# Design review: a minibinder for a Staphylococcus heat-shock protein

The target was a heat-shock protein from Staphylococcus, possibly a single domain of it.

Target sequence: MTENTLNRNLPFDLLDELFTTDRQFKADVFETDQAYQVEAELPGIDKDQVNIDFDENVLTIRNEAKEISNETAEQYILKERKNVARKRQFIFKNVDQADISATFNNGILTVTLPKKQTKTQINID

Starting binder: HLNVDRRELPRLERELRAHYARVFLGRIRRFWDSDEGALAIQFVLAAVRRQYERDLRALRRAAAAQ

This is the structural model for those sequences.
């Protein structure tokens, strides 16, 4: 076990989030005895635009912008909805990475990050 | 009475961002190595963002009043 626990670029990524508030998705973070949970609002985003990874205690949630053809772009009479990539990062230590799960329903991404257990269950054959 | 020249606004906004970057980085340093500290970083980010947004709005209002 010789690796750093946090990405050295993380403080700068968090600064980017700080200053781009009008382009970032909203998220709530919960903690229970068993897990951390993140609920992210991604309205109008398709599941295949969403990427989730957990590395070095950092959960990264991002969505890609949808590609729009020149033909479609020329058809807009009014365009107020933003089509932008977004990224947020959350720090969780003591997470059992193998058991992280996510669901995406009605524009809400829910990520569950189970905490590591302090006991080892020993099975008898 | 706040007196803000509209031509200086881009510079003043850059200075405001630099200020809050220093505040944020300074506040999170102590939390980097603990499990409880990881959640504290997220609360600090939210608090600093609120302060930055408040000051940015005030700066822009002052510049618009010219």
């Amino acid at each position: 076990m010789t690796e750093n626990t946090l990405n050295r670029n993380l403080p700068f990524d968090l600064l980017d989030e700080l200053f781009t508030t009008d382009r970032q998705f909203k998220a709530d973070v919960f903690e229970t005895d068993q897990a951390y949970q993140v609920e992210a609002e991604l309205p109008g985003i398709d599941k295949d635009q969403v990427n989730i990874d957990f590395d070095e205690n950092v959960l990264t949630i991002r969505n890609e912008a949808k590609e729009i053809s020149n033909e479609t772009a020329e058809q807009y009479i009014l365009k107020e909805r933003k089509n932008v990539a977004r990224k947020r990062q959350f720090i969780f230590k003591n997470v059992d990475q193998a058991d992280i799960s996510a669901t995406f329903n009605n524009g809400i991404l829910t990520v569950t990050l189970p905490k590591k257990q302090t006991k080892t269950q020993i099975n008898i054959d | 009475h706040l007196n803000v020249d509209r031509r200086e606004l881009p510079r003043l906004e850059r200075e405001l961002r630099a200020h809050y970057a220093r505040v944020f980085l300074g506040r999170i340093r102590r939390f980097w190595d603990s499990d409880e500290g990881a959640l504290a970083i997220q609360f600090v980010l939210a608090a600093v963002r609120r302060q930055y947004e408040r000051d940015l709005r005030a700066l822009r209002r002052a510049a618009a009043a010219q």

All structures and binding outcomes here were computed predictions, and none was measured in an experiment.

## The binder's strand and flanking helices

The first mutant, A38K+L39K, changed binder strand residues that lay against target Ile91 and Tyr36, respectively. It came out far behind the starting design in the prediction. No reliable binding position emerged, perhaps because lysines were poorly suited to these largely nonpolar partners.

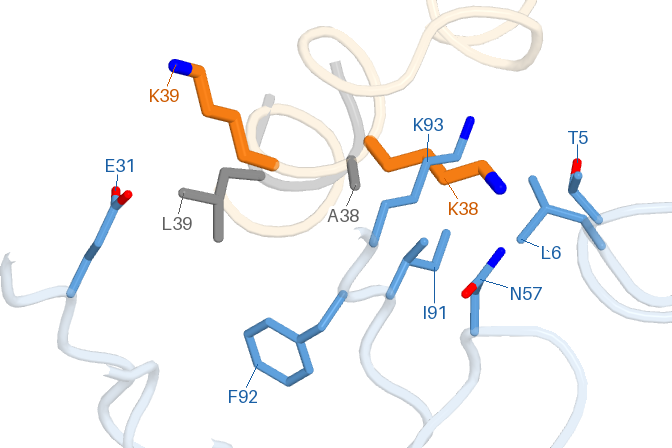
A38K+L39K overlaid on the earlier pose near target Ile91, Phe92 and Lys93, with old side chains gray, new ones orange and target residues blue. Each close-up shows one of several predicted models, with close polar atoms joined by dashes; the description keeps to bonds found in a majority of the models.

R17T+D35L replaced binder Arg17, which rested on target Phe19 from the first helix, and loop residue Asp35, which grazed target Lys93 and Asn94. The pair was predicted to impair binding. The complex could not be modelled confidently, though the shorter threonine may have covered Phe19 less well.

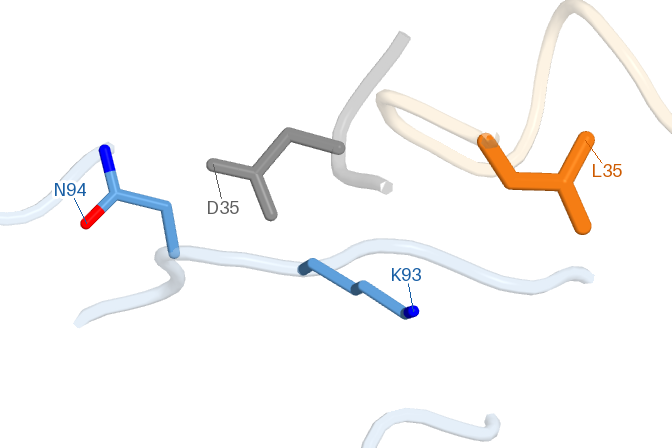
D35L overlaid on the earlier pose beside target Lys93 and Asn94.

I41A shortened a side chain in the binder's second helix that touched target Ile91. This mutant was expected to be a weaker binder. Its placement was uncertain, but the lone replacement suggested that isoleucine's nonpolar bulk mattered here.

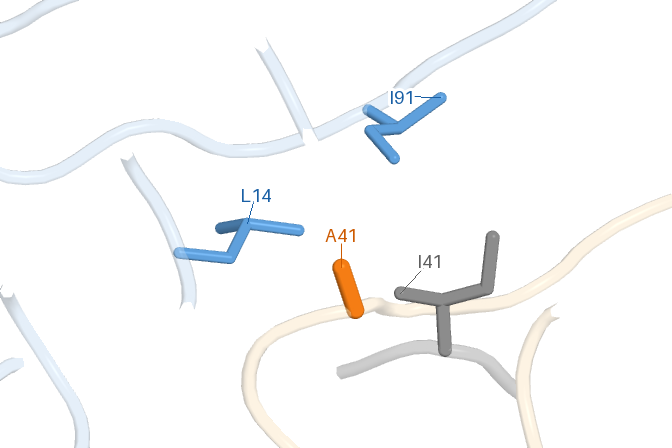
I41A overlaid on the earlier pose near target Leu14 and Ile91.

L39Y+R49Y altered binder Leu39, against target Tyr36, and Arg49, which touched target Thr21 near the like-charged target Arg88. It came out behind the starting design in the prediction. No dependable contacts were available to explain why, and removing a possible charge repulsion was evidently insufficient in this combination.

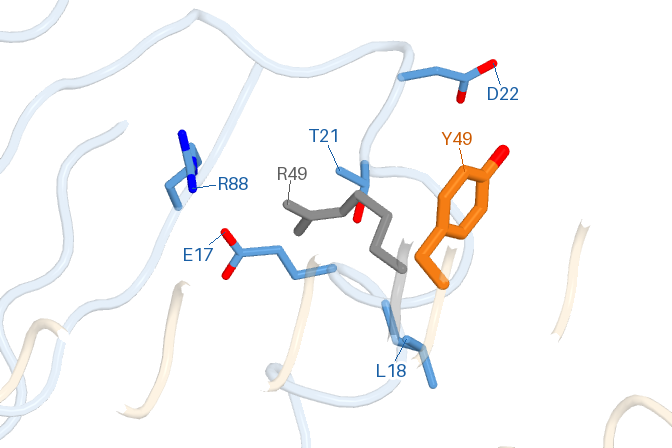
R49Y with target Glu17, Leu18, Thr21 and Arg88.

## The binder's second helix and the target's helical face

L45M replaced a leucine in the binder's second helix that sat against target Leu18. It was predicted to stabilize the complex and became the running best. Met45 reached target Leu14 and Glu17 as well as Leu18, plausibly because its longer, unbranched chain could follow the helix surface. The binder also shifted: its Phe31 gained contact with target Ile91 and Lys93, including a backbone hydrogen bond to the latter. Meanwhile, binder Ala21 left target Phe19, and binder Trp32 left target Leu10 and Pro11.

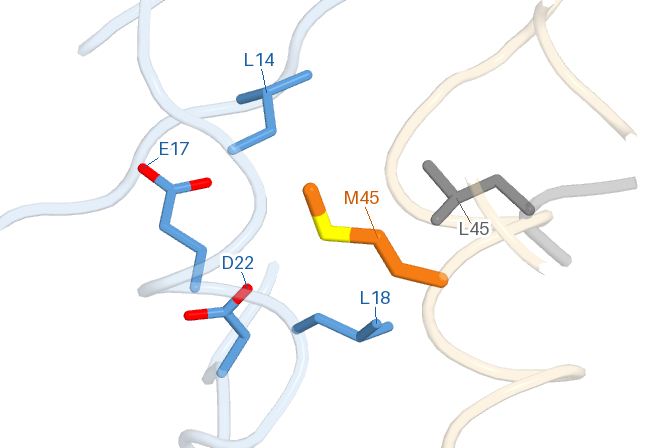
L45M with target Leu14, Glu17 and Leu18.

A40D+R49H changed binder Ala40, which met target Phe90 from the strand, and Arg49, now hydrogen-bonded to the backbone of target Glu17, Leu18 and Thr20. The mutant came out ahead in the prediction, and both replacements were carried forward. Asp40 kept the Phe90 contact and formed a salt bridge with target Arg88, while His49 hydrogen-bonded to the Leu18 backbone and lay against target Phe19. Better charge pairing and ring packing could each have helped, but neither replacement was tested alone.

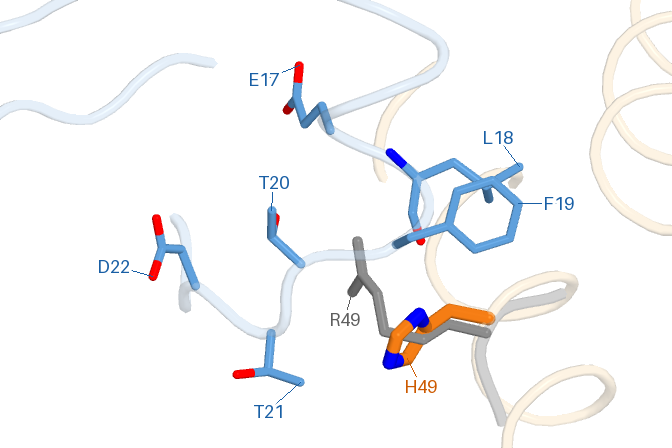
R49H with target Glu17, Leu18, Phe19 and Thr20.

F43R replaced a second-helix phenylalanine that only brushed target Arg88. Predicted binding was essentially unchanged, and the running best stood. Arg43 found no lasting partner, although binder Trp32 gained contact with target Leu6. Position 43 was probably too peripheral to matter much.

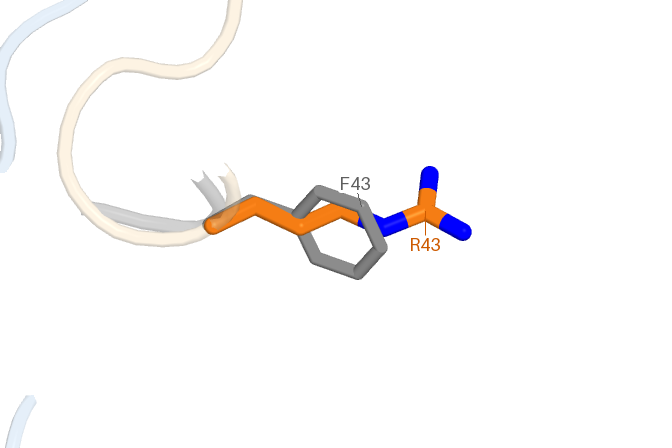
F43R, with no target residue near enough to be drawn.

## The binder's aromatic contacts and connecting loop

F31N+W32Y changed neighboring aromatics in the binder's first helix. Both touched target Ile91 and Lys93, and Trp32 also reached target Glu3 and Asn57. The pair was predicted to diminish binding sharply. Both positions kept their backbone hydrogen bonds to Lys93, but Asn31 lost the packing of the old ring. Tyr32 met target Leu10, Pro11 and Ile91 and bonded to the backbone of target Glu56. The adjacent binder loop lost hydrogen bonds to target Tyr36 and Lys93, suggesting that the original rings helped hold it in place.

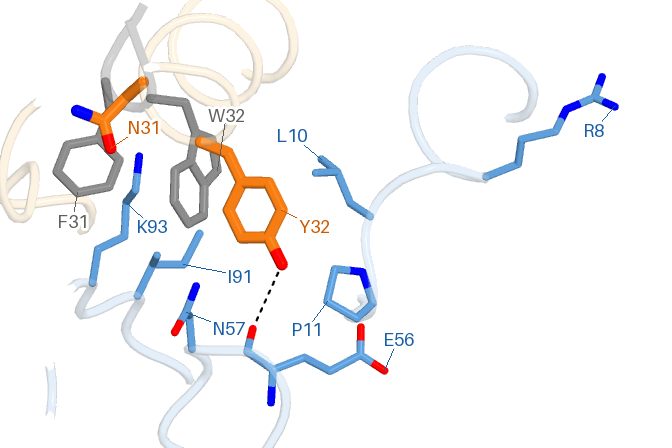
F31N+W32Y with target Leu10, Pro11, Glu56, Ile91 and Lys93.

R30Y+Y52T replaced binder Arg30, which had no steady partner, and Tyr52, which leaned on target Phe19 from the second helix. The prediction put it behind the running best. Tyr30 stayed unengaged and Thr52 still touched Phe19, but binder Gln42, Met45 and His49 lost interactions with target Glu17, Leu14 and Leu18, respectively. The smaller threonine may have let that helix settle differently.

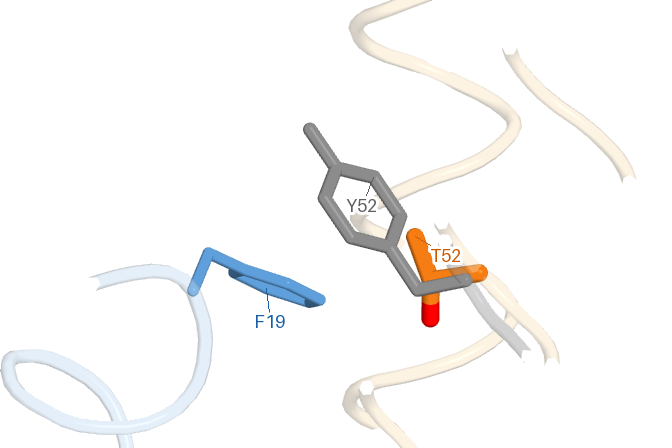
Y52T beside target Phe19.

G37Y added a side chain to a binder loop glycine whose backbone hydrogen-bonded to target Tyr36 and Lys93. It was predicted to destabilize the complex. Tyr37 kept the Lys93 bond and touched target Lys93 and Asn94, but the Tyr36 bond disappeared. Glycine's small size and flexibility probably suited this turn better.

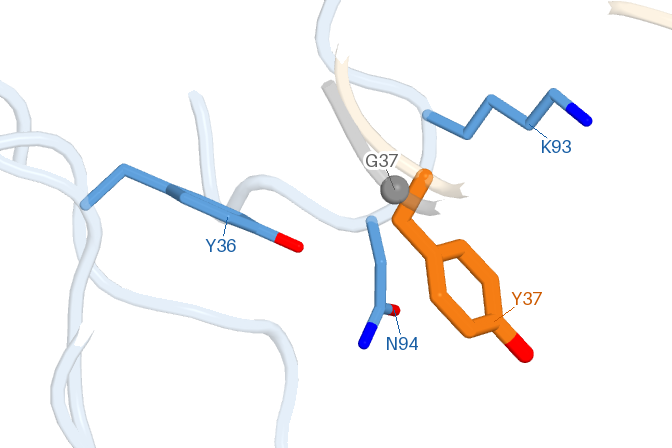
G37Y with target Tyr36, Lys93 and Asn94.

## The paired strands around target Arg88

R29L+D40E changed binder Arg29, which lacked a stable contact, and Asp40, which paired with target Arg88 and touched target Phe90. This mutant was expected to be a much weaker binder. It could not be placed reliably on the target. Glutamate kept the charge, but its extra length may have spoiled the fit; a cost from R29L could not be excluded.

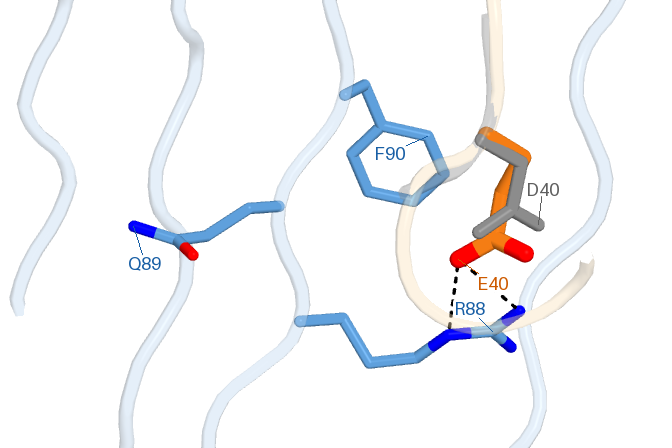
D40E with target Arg88, Gln89 and Phe90.

D40E+Q42Y combined the same lengthening with replacement of binder Gln42, which touched target Arg88 and hydrogen-bonded to target Glu17 and the backbone of target Gln89. It fell far behind in the prediction. Glu40 held no steady contact, and Tyr42 traded glutamine's interactions for a bond to the backbone of target Ile91. Losing the polar network around Arg88 was the likely cause.

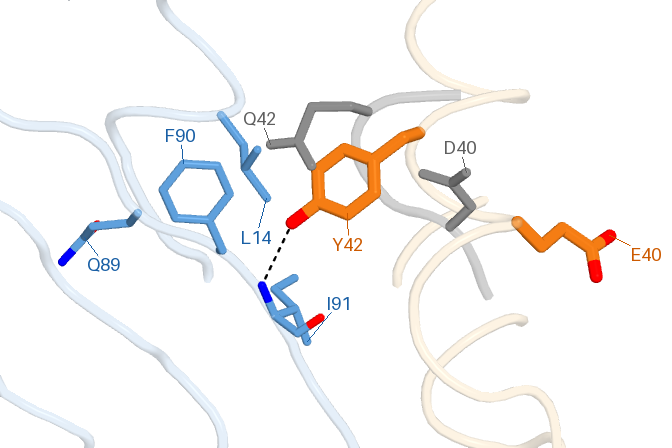
D40E+Q42Y near target Gln89, Phe90 and Ile91, with the old binder overlaid on the new pose.

G37I+Q42I replaced the binder glycine bonded to target Tyr36 and Lys93 and the glutamine bridging target Glu17 and Gln89. It was predicted to impair binding severely. Ile37 touched Tyr36 and Lys93 but lost the hydrogen bond to Tyr36, and binder Ala38 also lost contact with that ring. Ile42 met target Gln24 and Arg88 without glutamine's bonds. Nonpolar contact apparently could not substitute for these hydrogen bonds.

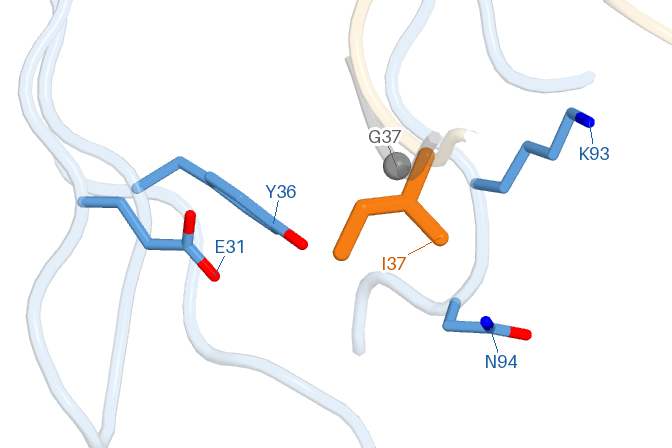
G37I with target Glu31, Tyr36, Lys93 and Asn94.

L39F+F43R changed binder Leu39, which now lay against target Ile91 and shared a backbone hydrogen bond with it, and Phe43, at the fringe of target Arg88. The pair was predicted to boost binding and became the running best. Phe39 kept the same interactions and Arg43 only skimmed Arg88, so the contacts did not explain the gain. Since F43R alone had been neutral, L39F was the likelier contributor, perhaps through fuller packing, though the two could have cooperated.

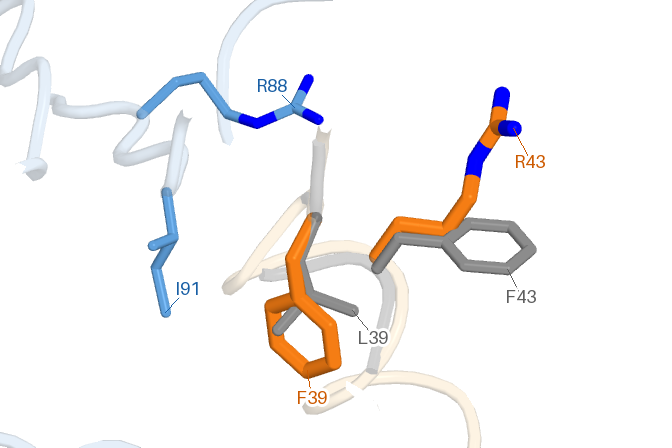
L39F+F43R with target Arg88 and Ile91.

## The binder's first helix near target Leu10

I28N+F31Y altered binder Ile28, against target Leu10, and Phe31, against target Ile91 and Lys93. It was predicted to destabilize the complex greatly. Asn28 had no lasting contact, Tyr31 retained only its backbone bond to Lys93, and binder Trp32 lost packing with target Asn57 and Lys93. Added polarity probably disrupted this nonpolar cluster.

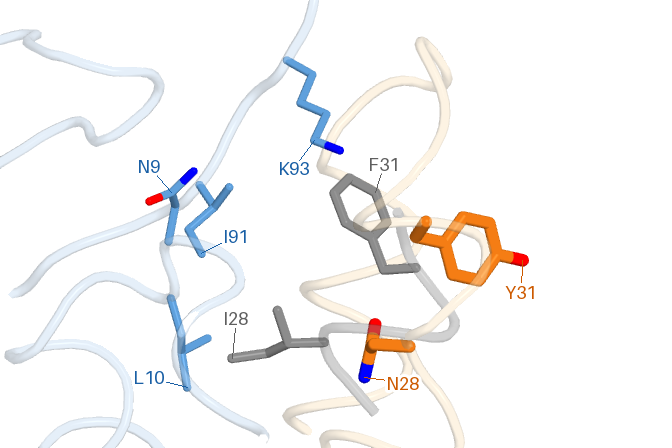
I28N+F31Y with target Leu10, Ile91 and Lys93.

I28Y enlarged the same binder residue facing target Leu10. The mutant came out behind the running best in the prediction. Tyr28 reached target Leu6, Leu10 and Ile91, but binder Phe24 lost target Leu18 and binder Trp32 lost its backbone bond to target Lys93. The ring may have gained its contacts by displacing its neighbors.

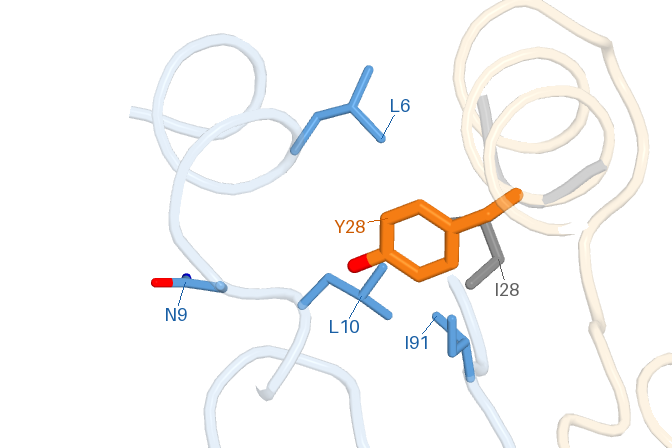
I28Y with target Leu6, Leu10 and Ile91.

## The whole interface

The best design carried L39F+A40D+F43R+L45M+R49H. It came out far ahead of the start in the prediction, with a confidently modelled interface.

Final binder: HLNVDRRELPRLERELRAHYARVFLGRIRRFWDSDEGAFDIQRVMAAVHRQYERDLRALRRAAAAQ

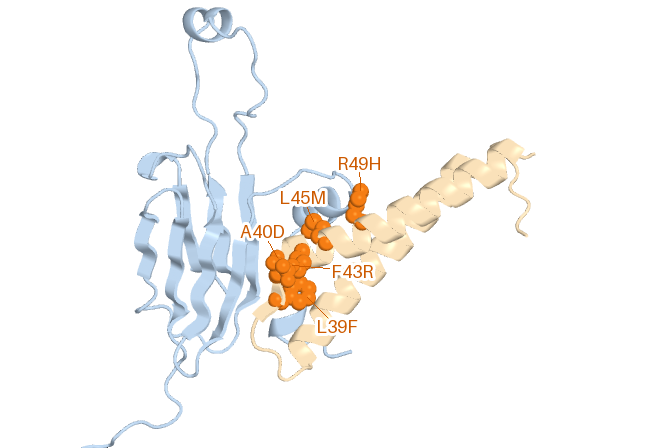
The final complex, with the target pale blue, the binder pale orange and side chains differing from the start as orange spheres.

The predictions favored nonpolar cover for target Leu14, Leu18 and Phe19, supplied by binder residues including Phe24, flexible Met45 and aromatic Tyr52, with His49 adding a hydrogen bond. Around target Leu10, Ile91 and Lys93, they favored medium-sized hydrophobic side chains at binder positions 28 and 41 and the rings of Phe31, Trp32 and probably Phe39. Along the target strand, they favored backbone pairing, supported by glycine at binder position 37, a short acid at 40 facing target Arg88, and hydrogen-bonding glutamine at 42. Binder position 43 appeared tolerant.

The predictions disfavored bulk at binder position 37, alanine at 41 and tyrosine at 28. On evidence from combined replacements only, they also argued against lysines at 38 and 39, glutamate at 40, losing Gln42, and added polarity at 28 and 31.